A nanobody against UPF0235 protein FJW79_00780

The starting design is a nanobody (VHH) that lies against a helix near the C-terminus of its target, UPF0235 protein FJW79_00780 from Actinomycetota. All structures and binding outcomes here are computed, not measured.

Target sequence, possibly one domain of the protein: MAGMALPPEVVAPHPDGVVVTVWVVPGASRDEVVGRHGGALRVRVTAPADGGRANRAAAALVARALGGEGGTVISGRASRRKRVVVAGVSAAAAAMRLQSVIGDG

Starting nanobody: QVQLQESGGGLVQPGGSLRLSCAASGDVSSIRILGWYRQSPGKQRELVATITSGGSTGHVYSVKGRFTISRENAKNAWYLQMNSLKPEDTGVYYCHALDRGNRESWGQGTQVTVSS

In silico complex, binder last:
Amino acid sequence: MAGMALPPEVVAPHPDGVVVTVWVVPGASRDEVVGRHGGALRVRVTAPADGGRANRAAAALVARALGGEGGTVISGRASRRKRVVVAGVSAAAAAMRLQSVIGDG
Amino acid sequence: QVQLQESGGGLVQPGGSLRLSCAASGDVSSIRILGWYRQSPGKQRELVATITSGGSTGHVYSVKGRFTISRENAKNAWYLQMNSLKPEDTGVYYCHALDRGNRESWGQGTQVTVSS
């Protein structure tokens, strides 16, 4: 039996900091990092699904969770699955912070 | 700042077990998160497991159920218990600490080789 593919890495190095793959659930009761969704970080935001507000909220939430200086959606602006660049944090530190927030559960 | 020293690596057959240790010295009380990373031949260094100063743990999917991170506060030591080892677990294992000032410290690494 061939080995199974590992899930995509949620956090990767980027020239401007790190890039995080996220799955965004808009219109939630609160902003929160929930866990994983198909190799992405699942986040909930209170902002509605209009393309600008949910994107800004998700980027800010992810940047705060990683201890970064700011976040910018660089792809997937009209999609639930987005890529967010977070400045001011190394990939190693970001991965640790993110795993500590998600935990085992 | 903290200094980290790994130990416990070695050669083991598939299905075997190893326990890695990470001893910390210096400003150990400042450690907020400690993690184990590994670097397999030809690949980038990847996170394996984390533990916070409050004791909350996280493990990546590829090791969940087989590896367990833990801490022994009295000894300023952290452990990675590795069970059911597979050849793909082969690599250099590093401990890594993030302190409350967001400074990072790395150990020198310990080699784990899983081979029949």

Numbering is sequential along each chain rather than by an antibody scheme. Residues belong to the nanobody unless marked as the target's.

Framework residues Y37, L47 and W106 join I33, T50, H96 and L98 in covering the helix, around target A92, A93, A95, M96, R97 and Q99. T57, H59 and K64 hydrogen-bond to target D104 in the tail beyond it. In CDR3, E104 bonds to target S90 and N102 to target R97, whose positive charge also lies near R32 of CDR1. Each design is made from, and compared with, the best so far, called the working design.

1. G35L/N102G is a far poorer predicted binder, with no reliable placement on the target. G35 of CDR1 only grazes target M96, so leucine may crowd the helix, while glycine at 102 removes the amide that bonds to target R97. Either could be responsible.

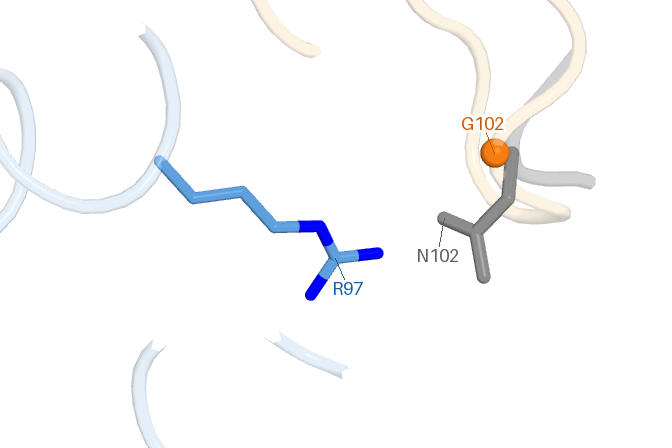
N102G near target R97, with the variant overlaid on the earlier pose; in all close-ups the old side chain is gray, the new one orange and target residues blue. In every panel, a dashed line is a polar contact in that particular model; the text goes by what most predictions agree on, which may be fewer bonds.

2. With G58A/L98I, computed binding drops sharply and no convincing complex forms. G58 of CDR2 lies lightly against target Q99, G103 and D104, where even a methyl group might be awkward. L98 of CDR3 rests on target A93 and R97, and isoleucine changes its branching. This pair cannot tell the two effects apart.

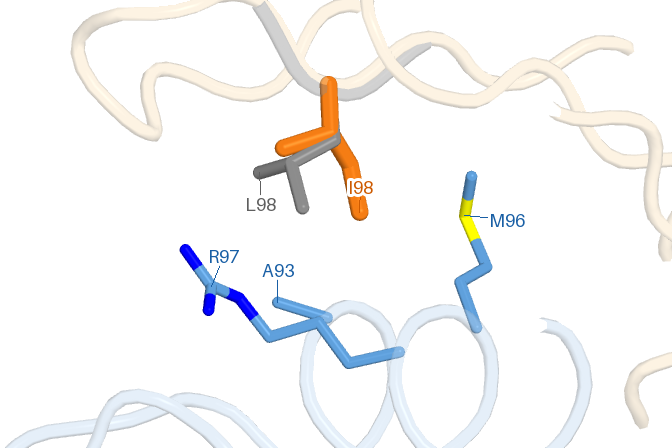
L98I beside target A93, M96 and R97, with the variant superposed on the earlier pose.

3. S56K/G101R is expected to enhance affinity. S56 of CDR2 has no lasting contact, whereas lysine hydrogen-bonds to the backbone of target S100 and V101. Carbonyls at the end of a helix are natural partners for a positive amine, which makes K56 the likelier contributor. Position 101 in CDR3 holds no steady contact before or after. Both mutations enter the working design.

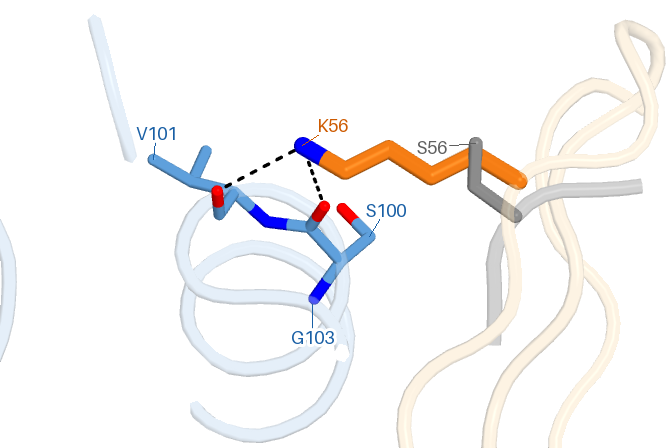
S56K with target S100, V101 and G103.

4. I33L/G58P is predicted to be highly damaging. Leucine in CDR1 keeps the packing of I33 on target M96 and R97 and adds target S100, and proline settles against target Q99. However, T50 leaves target Q99 and K56 loses its backbone bonds, suggesting that CDR2 is displaced, perhaps by the rigid proline.

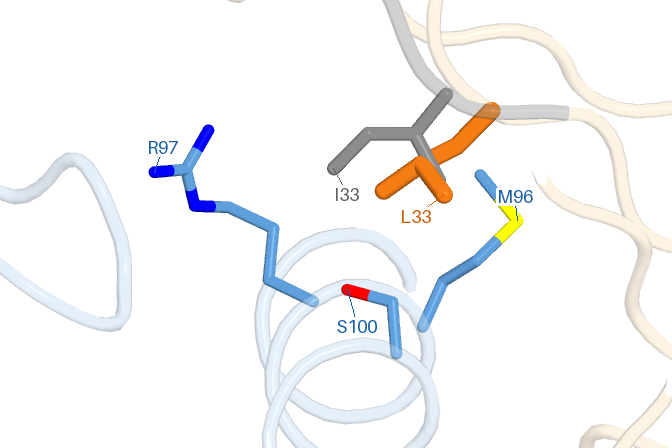
I33L against target M96, R97 and S100.

5. Computed binding falls steeply for T50Y/T57S, and the nanobody cannot be placed with confidence. Both positions are in CDR2. T50 fits against target M96 and Q99, where a tyrosine ring may be too large. Serine retains a hydroxyl like the one T57 offers target D104, but lacks the methyl that could help orient it.

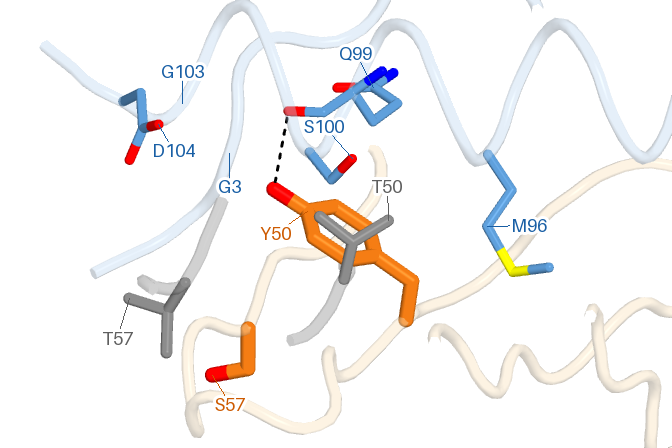
T50Y and T57S among target G3, M96, Q99, S100, G103 and D104.

6. T57Q/H59Y gives a poorer predicted binder. Both original CDR2 residues hydrogen-bond to target D104. Glutamine merely brushes it, and tyrosine bonds through its backbone to target Q99 instead. K64 gains a salt bridge to target D104, but that apparently does not replace the shorter polar side chains.

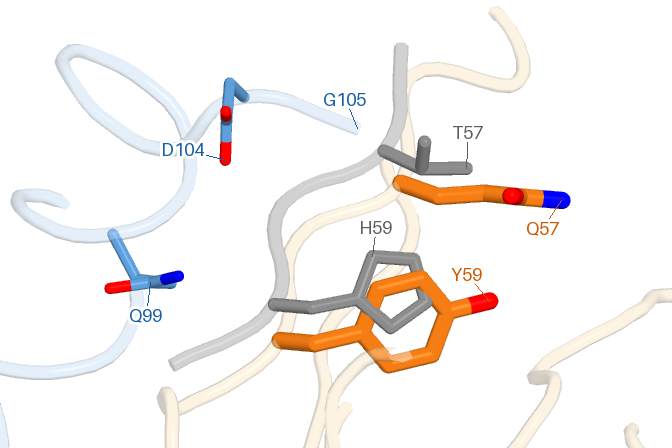
H59Y and T57Q near target Q99, D104 and G105.

7. T57N/L98Q is expected to reduce affinity greatly, and no dependable pose emerges. Asparagine changes the geometry of the group that bonds to target D104. Glutamine puts a polar amide where leucine covers target A93, M96 and R97, probably a poor exchange on a largely nonpolar patch.

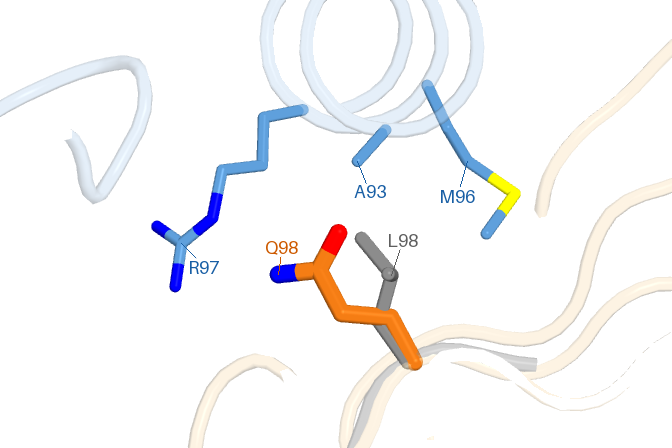
L98Q by target A93, M96 and R97, with the variant laid over the earlier pose.

8. For V28T/T52N, computed binding goes up. Position 28 in CDR1 has no steady target contact with either side chain, and position 52 in CDR2 only skims target S100 in both. Elsewhere, N102 gains a hydrogen bond to the backbone of target L66. The contacts at the mutated sites do not explain the gain, and both mutations are carried forward.

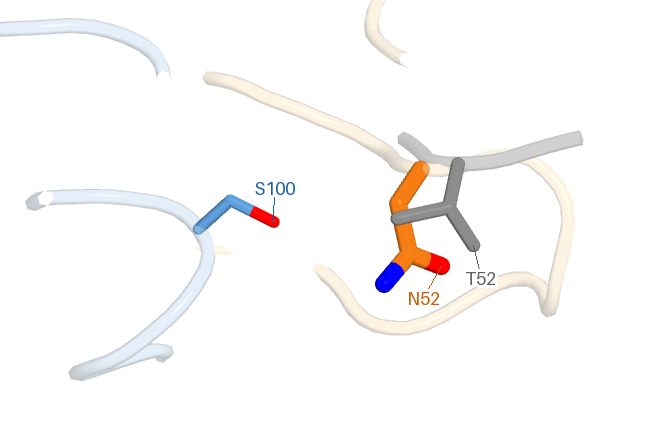
T52N next to target S100.

9. A97V/L98P, in CDR3, is a poorer predicted binder. Valine gives up the alanine's slight contact with target M96. Proline still covers target A93 and M96 and also meets target R97, but I33 loses target S100, T50 loses target Q99, and T57 loses its backbone bond to target D104. A reshaped CDR3 may be shifting the nanobody along the helix.

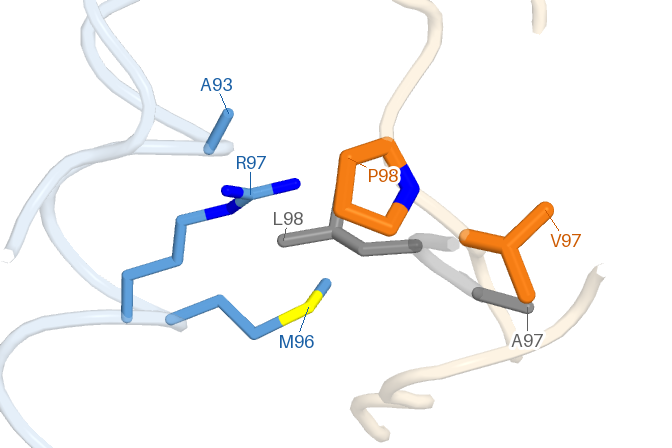
L98P and A97V with target A93, M96 and R97.

10. R32N is predicted to be advantageous. By now R32 has no steady contact, though it began close to the like charge of target R97. The neutral asparagine hydrogen-bonds to that arginine, plausibly turning an unfavorable neighbor into a partner. The gain comes despite I33 slipping off target S100, and N32 joins the working design.

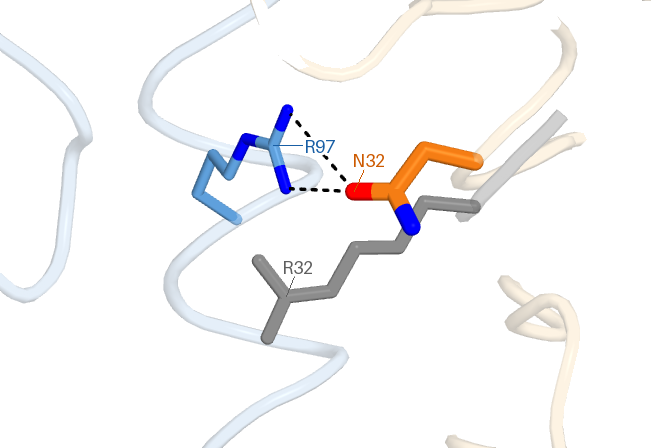
R32N beside target R97.

11. I33P/L98I sends computed binding far down. Isoleucine at 98 keeps the leucine's contacts, but proline at 33 trades target R97 for target S100. N32 no longer bonds to target R97, nor K56 to target S100, nor N102 to target L66. New packing of V60 on target A5 and E104 on target A93 does not compensate. A proline-distorted CDR1 is a reasonable suspect.

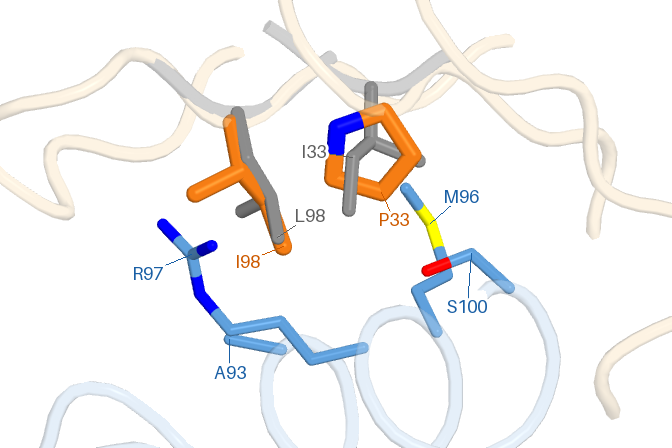
L98I and I33P against target A93, M96, R97 and S100.

12. L34M/G58K is a much poorer predicted binder. Position 34 in CDR1 stays at the fringe of target M96. K58 packs on target Q99 and forms a salt bridge with target D104, yet the backbone bonds from K56 to target S100 and V101, and from T57 to target D104, disappear. The new charge pair seems to come at the expense of the close fit of CDR2.

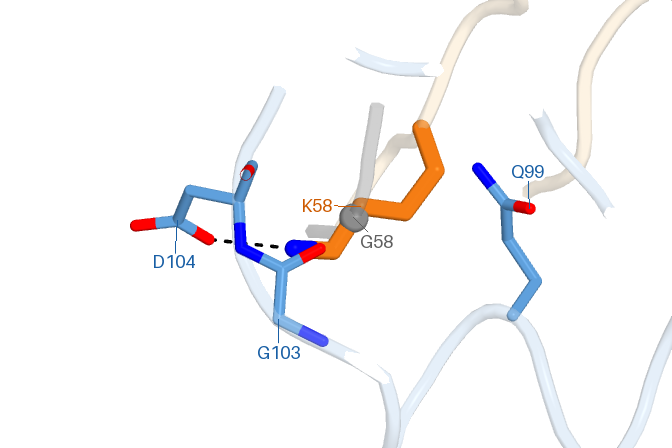
G58K with target Q99, G103 and D104.

13. T57A/L98Q is predicted to be severely damaging. The nanobody adopts a different pose. A57 pairs its backbone with target M4, abandoning target D104, and Q98 bonds to target S90 instead of covering target A93, M96 and R97. Weakening two separate anchors probably releases the original arrangement.

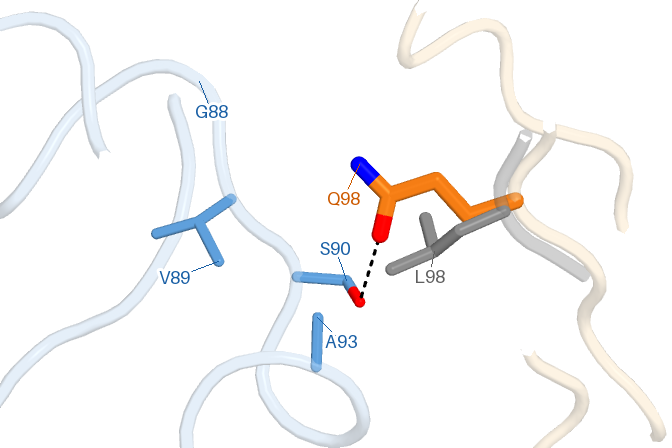
L98Q near target G88, V89, S90 and A93, with the old binder overlaid on the new pose.

14. A large loss of affinity is expected for N32R/G58Y, which has no trustworthy pose. The reversion removes the asparagine that bonds to target R97 and undoes the gain of design 10. Tyrosine also brings a bulky ring to where glycine skirts target Q99, G103 and D104, probably compounding the loss.

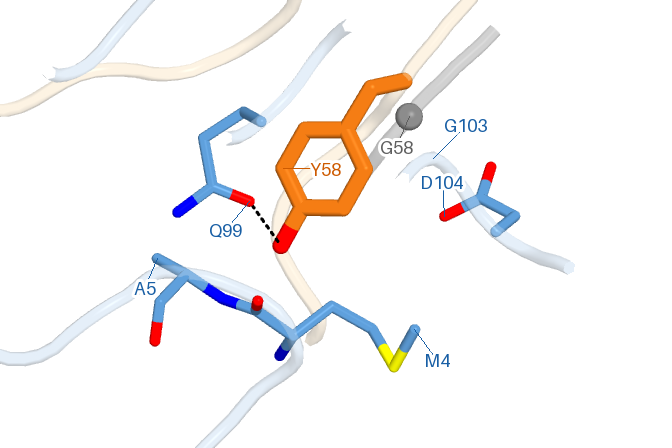
G58Y among target M4, A5, Q99, G103 and D104.

15. With T50S, computed binding goes down. Threonine packs on target M96 and Q99, whereas serine hydrogen-bonds to target Q99. N52 gains a bond to target S100 and Y61 meets target M4, while K64 stops packing on target D104. The threonine methyl appears to be worth more here than the added polar contacts.

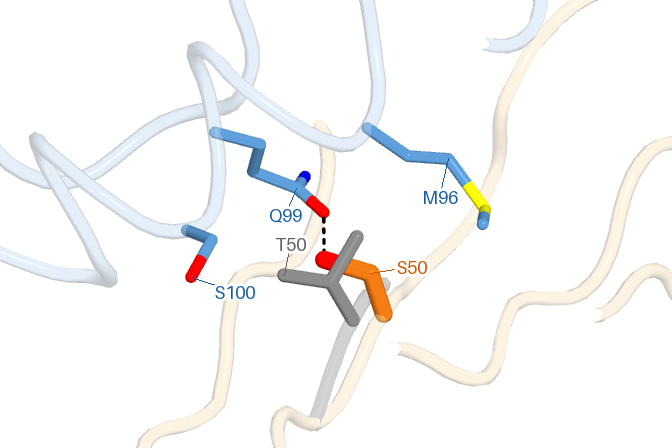
T50S with target M96, Q99 and S100.

16. K56S is expected to reduce affinity. Serine loses the lysine's bonds to the backbone of target S100 and V101 and finds no steady replacement. Because R101 remains in place, this reversion shows that K56 contributes in its own right, probably by reaching the end of the helix.

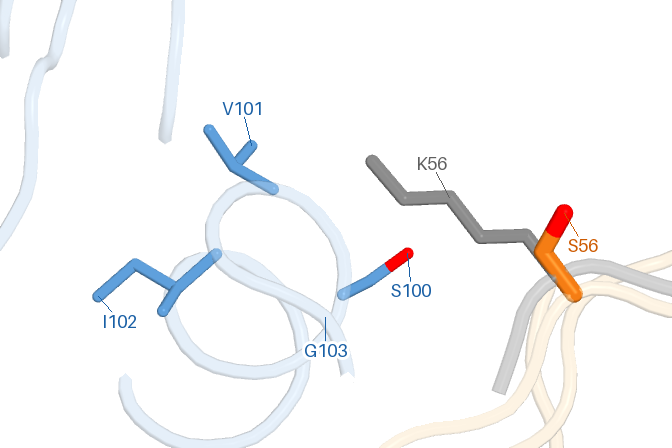
K56S near target S100, V101, I102 and G103.

17. L98I is predicted to be tolerated, with essentially no change. Isoleucine covers target A93, M96 and R97 as leucine does, and E104 gains packing on target A93. This points to G58A and I33P as the likelier causes of the losses in designs 2 and 11, although the background has changed since design 2. The working design keeps leucine.

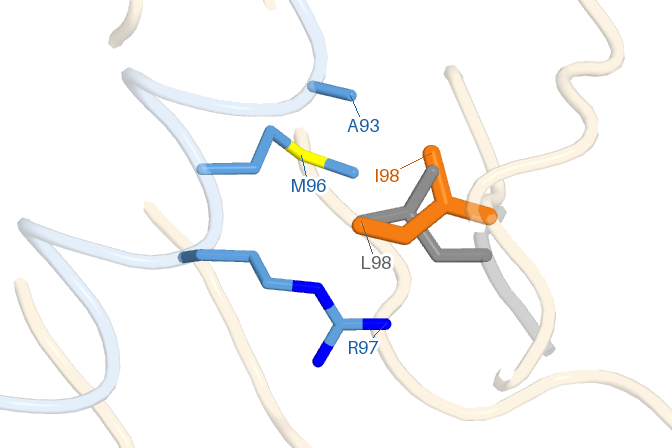
L98I against target A93, M96 and R97.

18. G35F/D99K makes a far poorer predicted binder, without a credible complex. Phenylalanine, like leucine before it, may overfill the space between G35 and target M96. D99 of CDR3 bonds to target R97 through its backbone, and lysine would bring a like charge near that arginine. Neither effect is isolated.

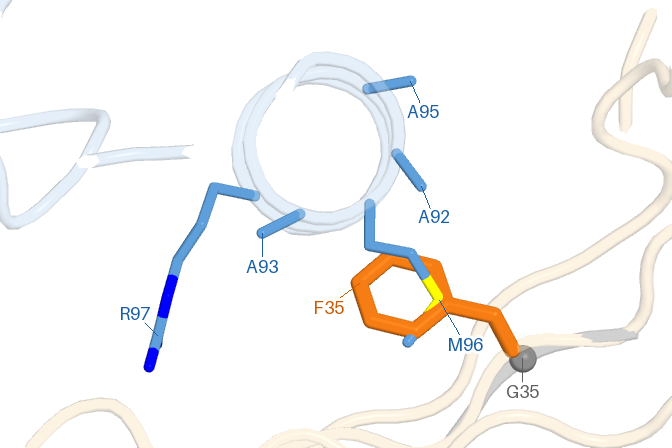
G35F by target A92, A93, A95, M96 and R97, with the variant superposed on the earlier pose.

The best overall is design 10, which carries V28T/R32N/T52N/S56K/G101R. It is a far better predicted binder than the start, though its modelled interface is only moderately confident.

Final nanobody: QVQLQESGGGLVQPGGSLRLSCAASGDTSSINILGWYRQSPGKQRELVATINSGGKTGHVYSVKGRFTISRENAKNAWYLQMNSLKPEDTGVYYCHALDRRNRESWGQGTQVTVSS

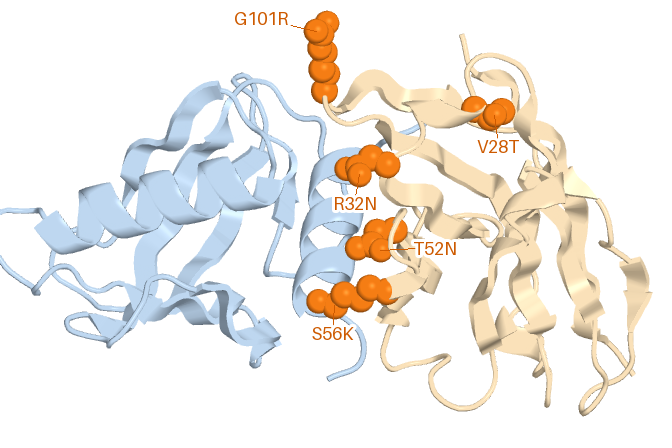
The final complex, with the target pale blue, the binder pale orange and side chains that differ from the start as orange spheres.

The predictions favor a close, largely nonpolar cover for the target helix, centered on target M96 and supplied by I33, Y37, L47, T50, H96, L98 and W106. Position 98 accepts leucine or isoleucine, and position 50 prefers threonine to serine. The framework contacts and H96 are untested by mutation.

Around that core, the models favor well-placed polar groups: neutral N32 for target R97, with N102 alongside; the long, positive K56 for the backbone of target S100 and V101; and T57 and H59, backed by K64, for target D104. Positions 32 and 56 have the support of single mutations.

On the same predictions, it is best to avoid arginine at 32, side chains at G35 or G58, replacements for I33 or T57, bulk at 50, and glutamine or proline at 98. Apart from the arginine, these warnings come from paired mutations, so individual blame is uncertain. A new salt bridge or hydrogen bond is not predicted to pay when it costs the existing fit along the helix and tail.